User: One tyrosine, in a loop of the target, has several binder residues gathered around it. The target is a PPOX class F420-dependent oxidoreductase from Gammaproteobacteria, and the binder is a nanobody.

Target sequence: MDSFSPSTTPYVSLATYRKSGVEVLTPVWVAELDGRYYVFSEAGAGKVKRIRNHPRVRIAACNYSGNVRQGDWLAGEASIVTDSVLIGRVYKQFTNKYGWQMRLTNLLSKIAGRYDQRAMLEITLTDRP

Starting nanobody: EVQLVESGGGLVQPGGSLRLSCAASGFTISSYIMAWFRQAPGKEREFVAESYRNLRPDYGASVVGRFTMSRDDSKNTVYLQMNSLRAEDTAVYYCAAAPPLRPGGPFAYWGQGTLVTVSS

Folding the sequences together gives this model.
């Protein structure tokens, strides 16, 4: 099937849901490790709170501005990663995928004092594209 | 100093065409995300087009098939070719630039805008 692959797509729009059922879209970086997909965010971000409350997510390819191309959304479930060894391996995947952009992002986060306030989200896709 | 200067706006009849230009100075567009947005009176700013390096540009649903974004790195300029214009395309068109960090971040530089009026 010719659906997008999160492992090679630069950006995805991540759909998360409020308790009301309202969908919220956030463009994010995404990395793959061992058949699962990962997103990092600030721990206090709304998407992290929504996932704690309701693990359902959908993802679709998007551009930097968050514009979703005509393509299928992939459904899945997200959870927050607490294993520091896994988190370290996943950050290596982000660095492999995004290169100097990831290194600069890390530096800026450390300067702002937010590097240790990140949450790592693990996404397991349930759709059969 | 960083500047983005749009030009090429004007009055055009429905079905007509215009080409907008955005000349950049103070930075090199070759490694920046360049985008066009528009804002009609009383409405929120709307995404129009985005270009990054040699990747195929992306377009908003309301303009896909009618507008074409291009870039000329040697002139440090981006363009928006607008065809089959409609009254709904009437807006101030803005050029914007961002370094290619995490998506959804603010665009760092904005132009002053150029007015496009589509009216019979």
């Amino acid at each position: 099937m010719d659906s997008f692959s999160p492992s090679t797509t630069p950006y995805v729009s991540l759909a998360t849901y409020r308790k009301s059922g309202v969908e919220v879209l956030t463009p994010v970086w995404v990395a793959e490790l061992d058949g699962r997909y990962y997103v990092f965010s600030e721990a206090g971000a709304g998407k992290v709170k929504r996932i704690r409350n309701h693990p359902r997510v959908r993802i679709a390819a998007c551009n930097y501005s968050g514009n979703v191309r005509q393509g299928d959304w992939l459904a899945g479930e997200a959870s927050i990663v607490t294993d520091s060894v896994l988190i370290g391996r996943v950050y290596k995947q982000f660095t492999n995928k995004y290169g100097w952009q990831m290194r600069l992002t890390n530096l800026l986060s450390k300067i702002a004092g937010r590097y240790d306030q990140r949450a790592m989200l693990e996404i397991t896709l349930t759709d059969r594209p | 100093e960083v500047q983005l200067v749009e030009s090429g706006g004007g009055l055009v009849q429905p079905g007509g065409s215009l080409r907008l230009s955005c000349a950049a100075s103070g930075f090199t567009i070759s490694s920046y995300i360049m985008a066009w947005f528009r804002q009609a009176p009383g409405k929120e700013r709307e995404f129009v087009a985005e270009s990054y390096r040699n990747l195929r540009p992306d377009y908003g649903a309301s303009v896909v098939g009618r507008f074409t974004m291009s870039r000329d790195d040697s002139k440090n300029t981006v363009y928006l070719q607008m065809n089959s214009l409609r009254a709904e395309d009437t807006a101030v068109y803005y050029c914007a630039a961002a370094p290619p960090l995490r998506p959804g971040g603010p665009f760092a530089y904005w132009g002053q805008g150029t007015l496009v009026t589509v009216s019979s």

How do the two meet?

Advisor: That tyrosine is Tyr64, with both chains numbered sequentially, without an antibody scheme. The nanobody's CDR1, CDR2 and CDR3 all reach it. CDR2 also meets the target's Asn63, Ser65, Asn67 and Arg69, while CDR3 extends to a strand and loop spanning Pro27 to Trp29. All structures and outcomes here are computed, and no experiment supports them.

User: Take the best design so far as the parent for each mutant. What does Phe107 to Ile do in CDR3?

Advisor: It is predicted to impair binding. Phe107 lies against the target's Tyr64, and the mutant has no reliable placement. A branched aliphatic side chain probably replaces that ring-to-ring contact poorly.

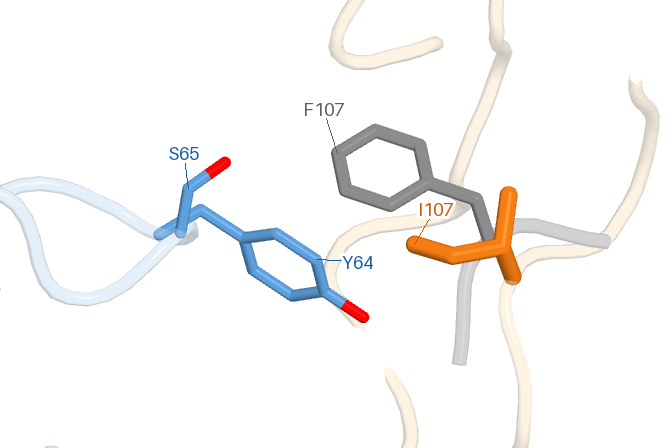
Phe107 to Ile on the parent's pose, near Tyr64 and Ser65, with the old side chain gray, the new one orange and target residues blue. Only one of the repeated predictions is pictured each time, with dashes for its possible hydrogen bonds; only those that persist from model to model count as bonds in the text.

User: And Gly105 to Tyr, in the same loop?

Advisor: Computed binding goes down. The backbone of Gly105 hydrogen-bonds to the target's Tyr64, and with tyrosine the docking becomes uncertain. Such a close approach may leave no room for a ring.

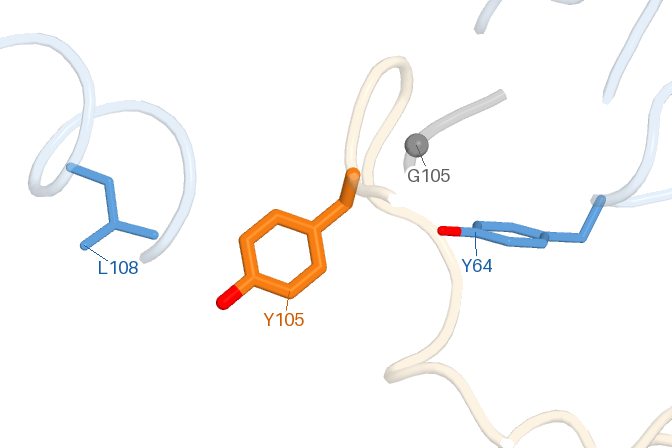
Gly105 to Tyr on the parent's pose, near the target's Tyr64 and Leu108.

User: What about Pro99 to Leu, also in CDR3?

Advisor: This substitution is predicted to boost binding, so it enters the parent. Both residues only graze the target's Tyr64, which explains little. Elsewhere, the binder's Asp58 gains a hydrogen bond to the target's Asn67, perhaps because the nanobody settles slightly differently.

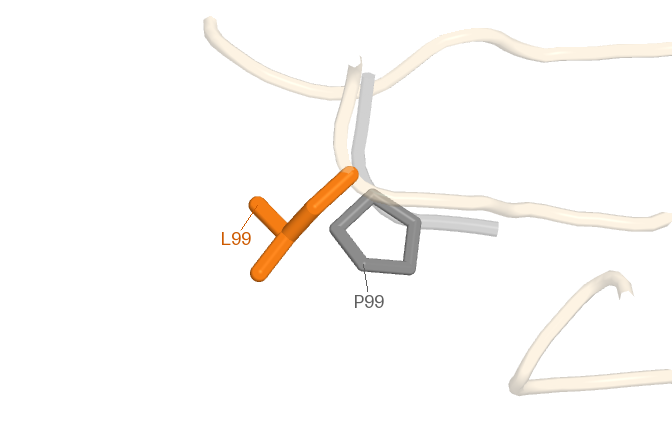
Pro99 to Leu, with no target residue close enough to draw.

User: How does Leu101 to Met in CDR3 compare?

Advisor: It scores below the parent. Leu101 rests against the target's helical Leu104, and its backbone hydrogen-bonds to the target's Trp29. Methionine keeps the first contact and reaches the target's Gln101, but loses the hydrogen bond. The binder's Leu55 also picks up the target's Pro10, while the binder's Arg102 leaves the target's Thr105. The new contacts apparently fail to repay the losses.

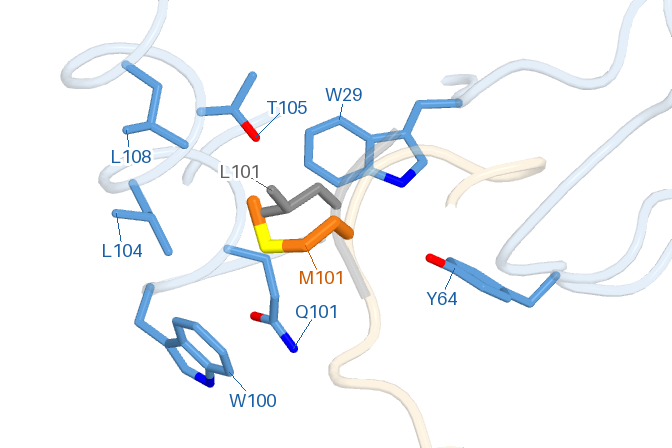
Leu101 to Met, with target residues including Trp29, Gln101 and Leu104.

User: What happens with Pro103 to Glu in CDR3?

Advisor: It is predicted to diminish binding sharply. Pro103 nestles among the target's Tyr11, Pro27, Val28, Trp29 and Tyr64, and the mutant finds no dependable fit. Burying a carboxylate in such nonpolar surroundings is likely costly.

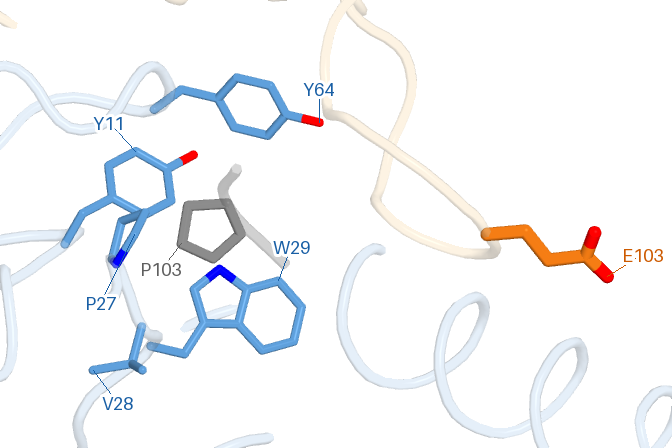
Pro103 to Glu on the parent's pose, among the target's Tyr11, Pro27, Val28, Trp29 and Tyr64.

User: And its neighbor, Gly104 to Ala?

Advisor: Computed binding goes down steeply. Gly104 only brushes the target's Pro27, so lost contacts hardly explain it. The loop may need a backbone conformation that glycine adopts easily, or lack space for a methyl group.

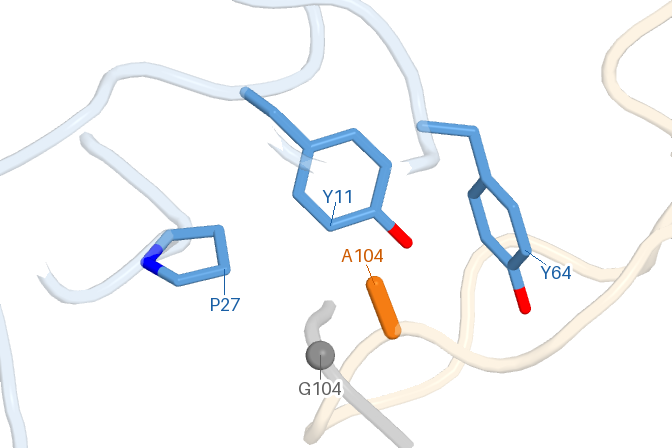
Gly104 to Ala, near the target's Tyr11, Pro27 and Tyr64.

User: What does Pro103 to Asp give?

Advisor: The mutant scores far below the parent. Proline's snug seat around the target's Val28 and Trp29 gives way to an unresolved binding mode. Aspartate is shorter than glutamate but equally charged, so it probably pays the same penalty for shedding water.

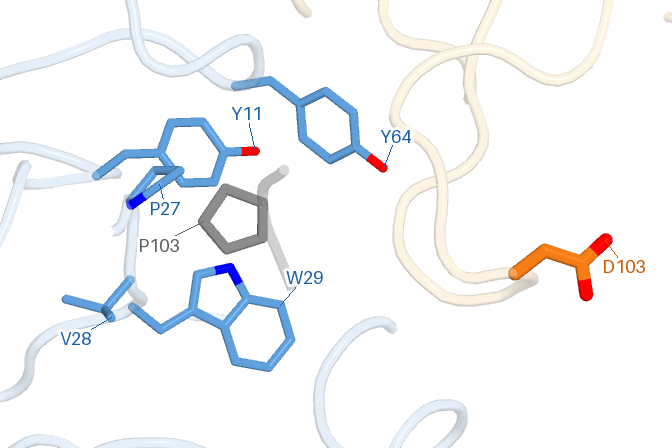
Pro103 to Asp on the parent's pose, with target residues including Val28 and Trp29.

User: Suppose Ile33 to Gly in CDR1 comes together with Pro103 to Met.

Advisor: The pair is computed to be strongly unfavorable. Both original residues touch the target's Tyr64, and Pro103 also fills the nonpolar hollow beside it. The mutant cannot be placed with confidence, and this result alone cannot divide the blame.

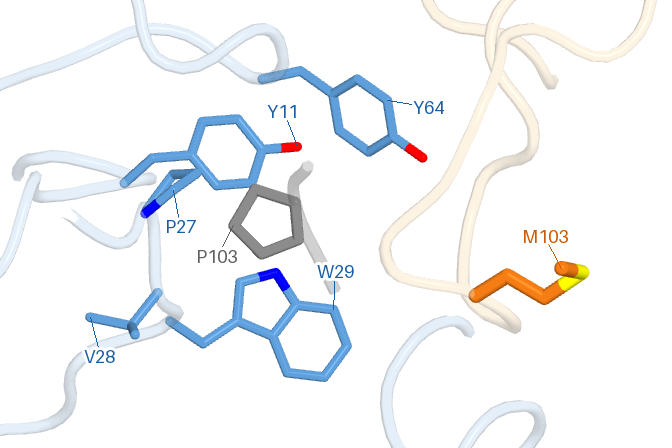
The pair's Pro103 to Met substitution on the parent's pose, with target residues including Trp29 and Tyr64.

User: And Ile33 to Gly by itself?

Advisor: It is predicted to impair binding, though less than the pair. Glycine removes the side chain that leans on the target's Tyr64, and the pose is again doubtful. The difference suggests that methionine at binder position 103 adds harm of its own, so being nonpolar is not enough there.

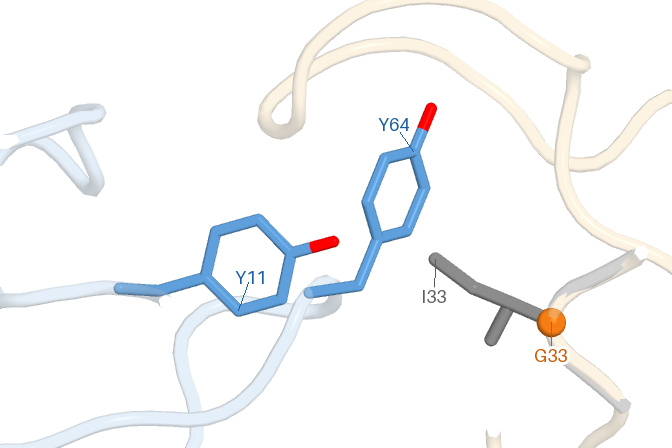
Ile33 to Gly on the parent's pose, near the target's Tyr11 and Tyr64.

User: In CDR2, how does Glu50 to Gln fare?

Advisor: Computed binding goes down by a wide margin. Glu50 hydrogen-bonds to the target's Asn63 and Ser65, and to the backbone of its Tyr64 and Ser65. No convincing arrangement emerges with glutamine. It is similar in size but swaps an acceptor oxygen for a donor group, which probably mismatches a loop offering several donors.

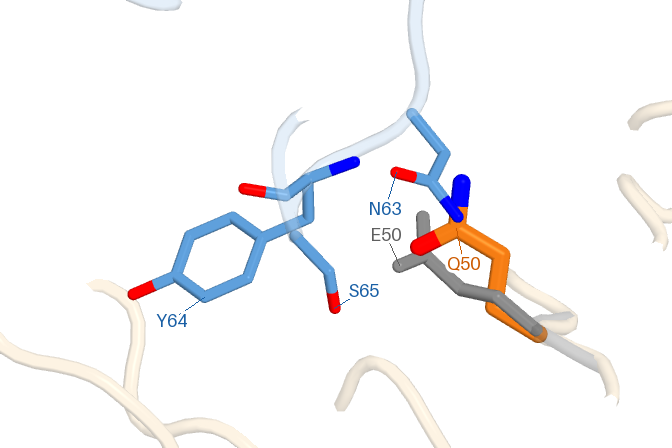
Glu50 to Gln on the parent's pose, beside the target's Asn63, Tyr64 and Ser65.

User: What about Pro100 to Tyr in CDR3?

Advisor: That is predicted to diminish binding greatly. Pro100 makes only glancing contact with the target's Tyr11, Trp29, Tyr64 and Gln101, yet the mutant has no trustworthy pose. Tyrosine may crowd this space or give up a bend that proline holds.

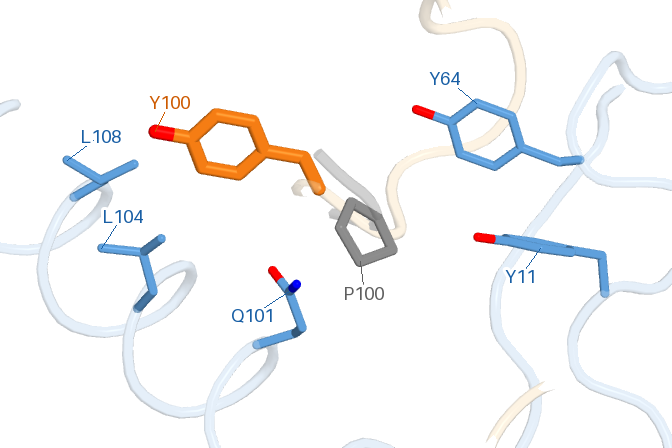
Pro100 to Tyr, with target residues including Tyr11, Tyr64 and Gln101.

User: And Arg102 to Pro, in that loop too?

Advisor: It is predicted to improve binding and is carried forward. Arginine lies along the target's Trp29, Phe40 and Thr105, and proline keeps Trp29 and Thr105. Since the gain comes without new contacts, it may reflect a stiffer loop that pays less to settle into place.

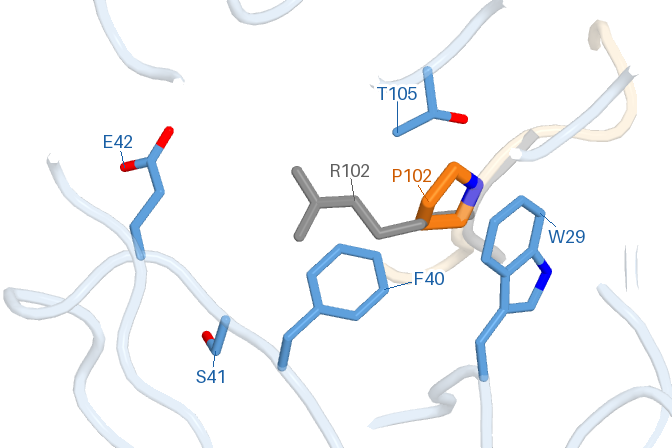
Arg102 to Pro, with target residues including Trp29, Phe40 and Thr105.

User: What does Glu50 to Trp do?

Advisor: It scores far below the parent. The glutamate's hydrogen bonds to the target's Asn63, Tyr64 and Ser65 yield to an uncertain pose. Like glutamine, tryptophan lacks the carboxylate that this loop seems to need, and it is much bulkier.

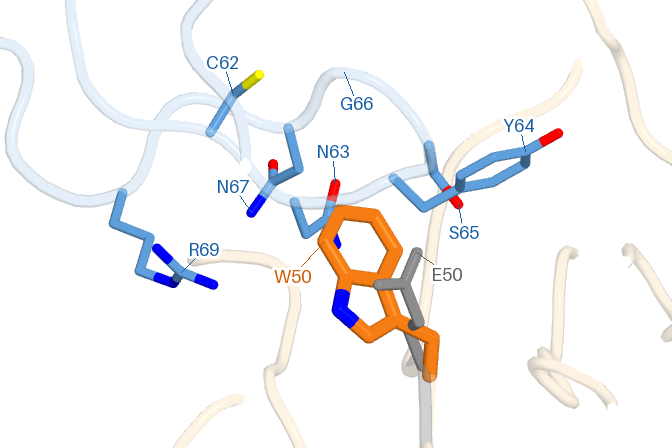
Glu50 to Trp on the parent's pose, with target residues including Asn63, Tyr64 and Ser65.

User: How about Arg53 to Glu in CDR2, together with Pro103 to Ile?

Advisor: The pair is predicted to boost binding greatly, and this mutant becomes the parent. Arg53 has no stable partner, whereas Glu53 hydrogen-bonds to the target's Gln101. Ile103 trades proline's close fit for light contacts with the target's Thr26, Pro27, Val28, Phe40, Ser41, Lys47 and Tyr64.

The binder's Tyr52 now meets the target's Pro10 and Tyr11 and also hydrogen-bonds to its Gln101. In exchange, the binder's Glu50 loses its hydrogen bond to the target's Asn63, the binder's Pro100 loses its backbone bond to the target's Gln101, and the binder's Leu101 leaves the target's Leu104. The interface seems to rearrange, and neither substitution can be credited alone.

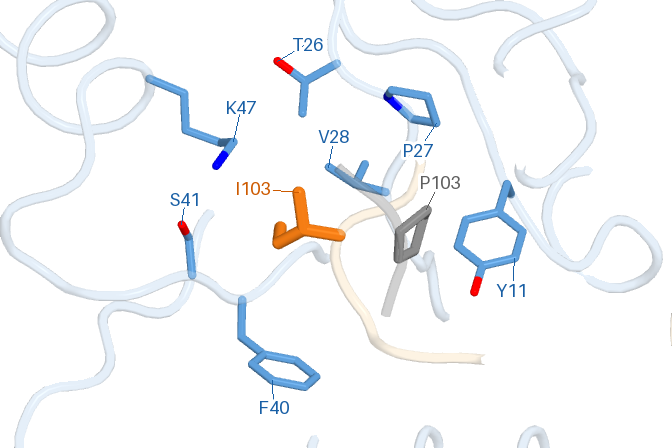
The pair's Pro103 to Ile substitution, with target residues including Pro27, Val28, Phe40 and Lys47.

User: What is the effect of Tyr59 to Leu in CDR2?

Advisor: Computed binding is essentially unchanged, and the parent keeps tyrosine. Either residue merely skims the target's Asn67, so this side chain appears to matter little.

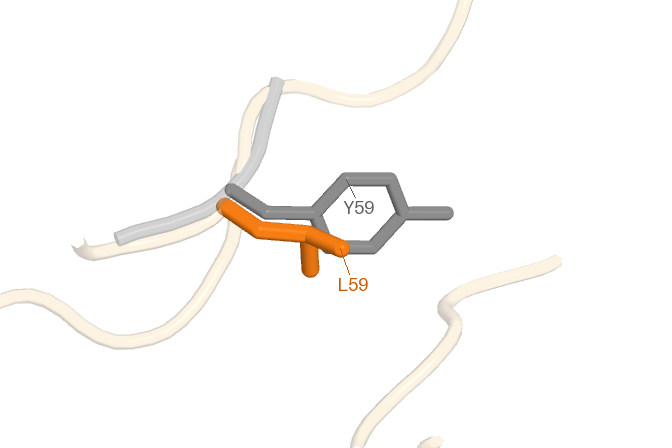
Tyr59 to Leu, with no target residue close enough to draw.

User: And Pro102 to Ser?

Advisor: It is computed to be highly unfavorable. In the current parent, Pro102 sits against the target's Trp29, Phe40 and Thr105 and shares a backbone hydrogen bond with Trp29. The mutant's placement is unreliable. Serine offers less nonpolar surface and more backbone freedom, and either could hurt.

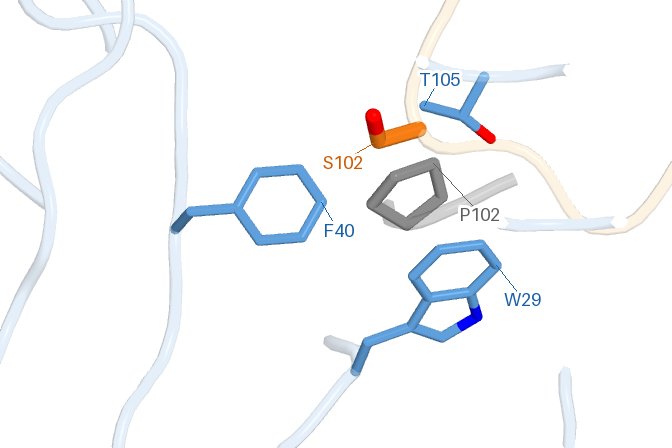
Pro102 to Ser, near the target's Trp29, Phe40 and Thr105.

User: What about Pro102 to Leu?

Advisor: This too is predicted to impair binding severely. Proline's contacts with the target's Trp29, Phe40 and Thr105 give way to no clear pose. Leucine is nonpolar, so the shape and rigidity of the ring probably count, at least in this parent, since arginine is tolerated in an earlier one.

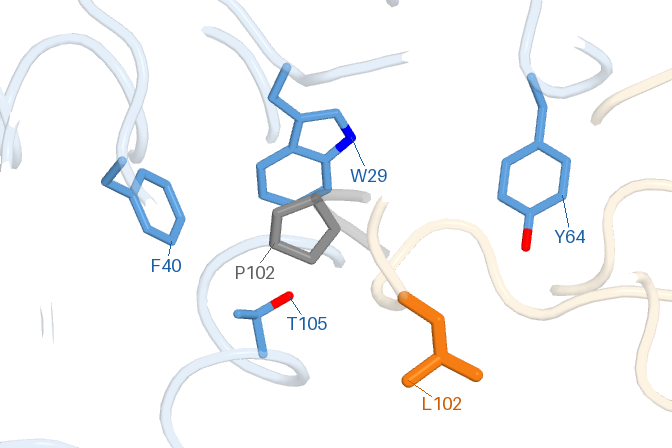
Pro102 to Leu on the parent's pose, with target residues including Trp29, Phe40 and Thr105.

User: Which design comes out best overall?

Advisor: The one combining Arg53 to Glu, Pro99 to Leu, Arg102 to Pro and Pro103 to Ile. It scores far above the start, with a confidently predicted interface.

Final nanobody: EVQLVESGGGLVQPGGSLRLSCAASGFTISSYIMAWFRQAPGKEREFVAESYENLRPDYGASVVGRFTMSRDDSKNTVYLQMNSLRAEDTAVYYCAAALPLPIGGPFAYWGQGTLVTVSS

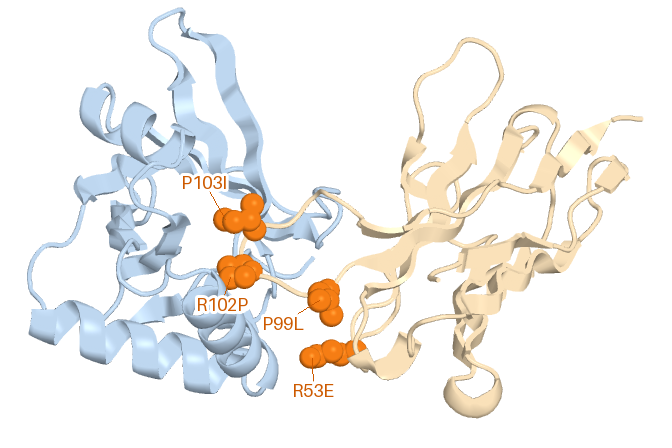
The final complex, with the target pale blue, the binder pale orange and the side chains that differ from the start as orange spheres.

User: So what does this target want from a binder?

Advisor: The predictions favor surrounding the target's Tyr64 with the binder's nonpolar Ile33 and aromatic Phe107. Along the same target loop, they favor a carboxylate at binder position 50 for Ser65 and the adjacent backbone. The binder's Asp58, never varied, adds hydrogen bonds to the target's Asn63 and Asn67 and a salt bridge to its Arg69.

In CDR3, they favor Leu99 and Leu101, prolines at 100 and 102, and glycines at 104 and 105, in a loop whose backbone hydrogen-bonds to the target's Tyr11, Pro27, Trp29 and Tyr64. Binder position 103 suits proline or, together with Glu53, isoleucine. In that combination, the binder's Tyr52 and Glu53 both hydrogen-bond to the target's Gln101.

The predictions argue against acids or methionine at binder position 103, side chains in place of the two glycines, and bulk at 100. They also disfavor replacing Glu50, swapping Pro102 for serine or leucine, and thinning the cover around the target's Tyr64.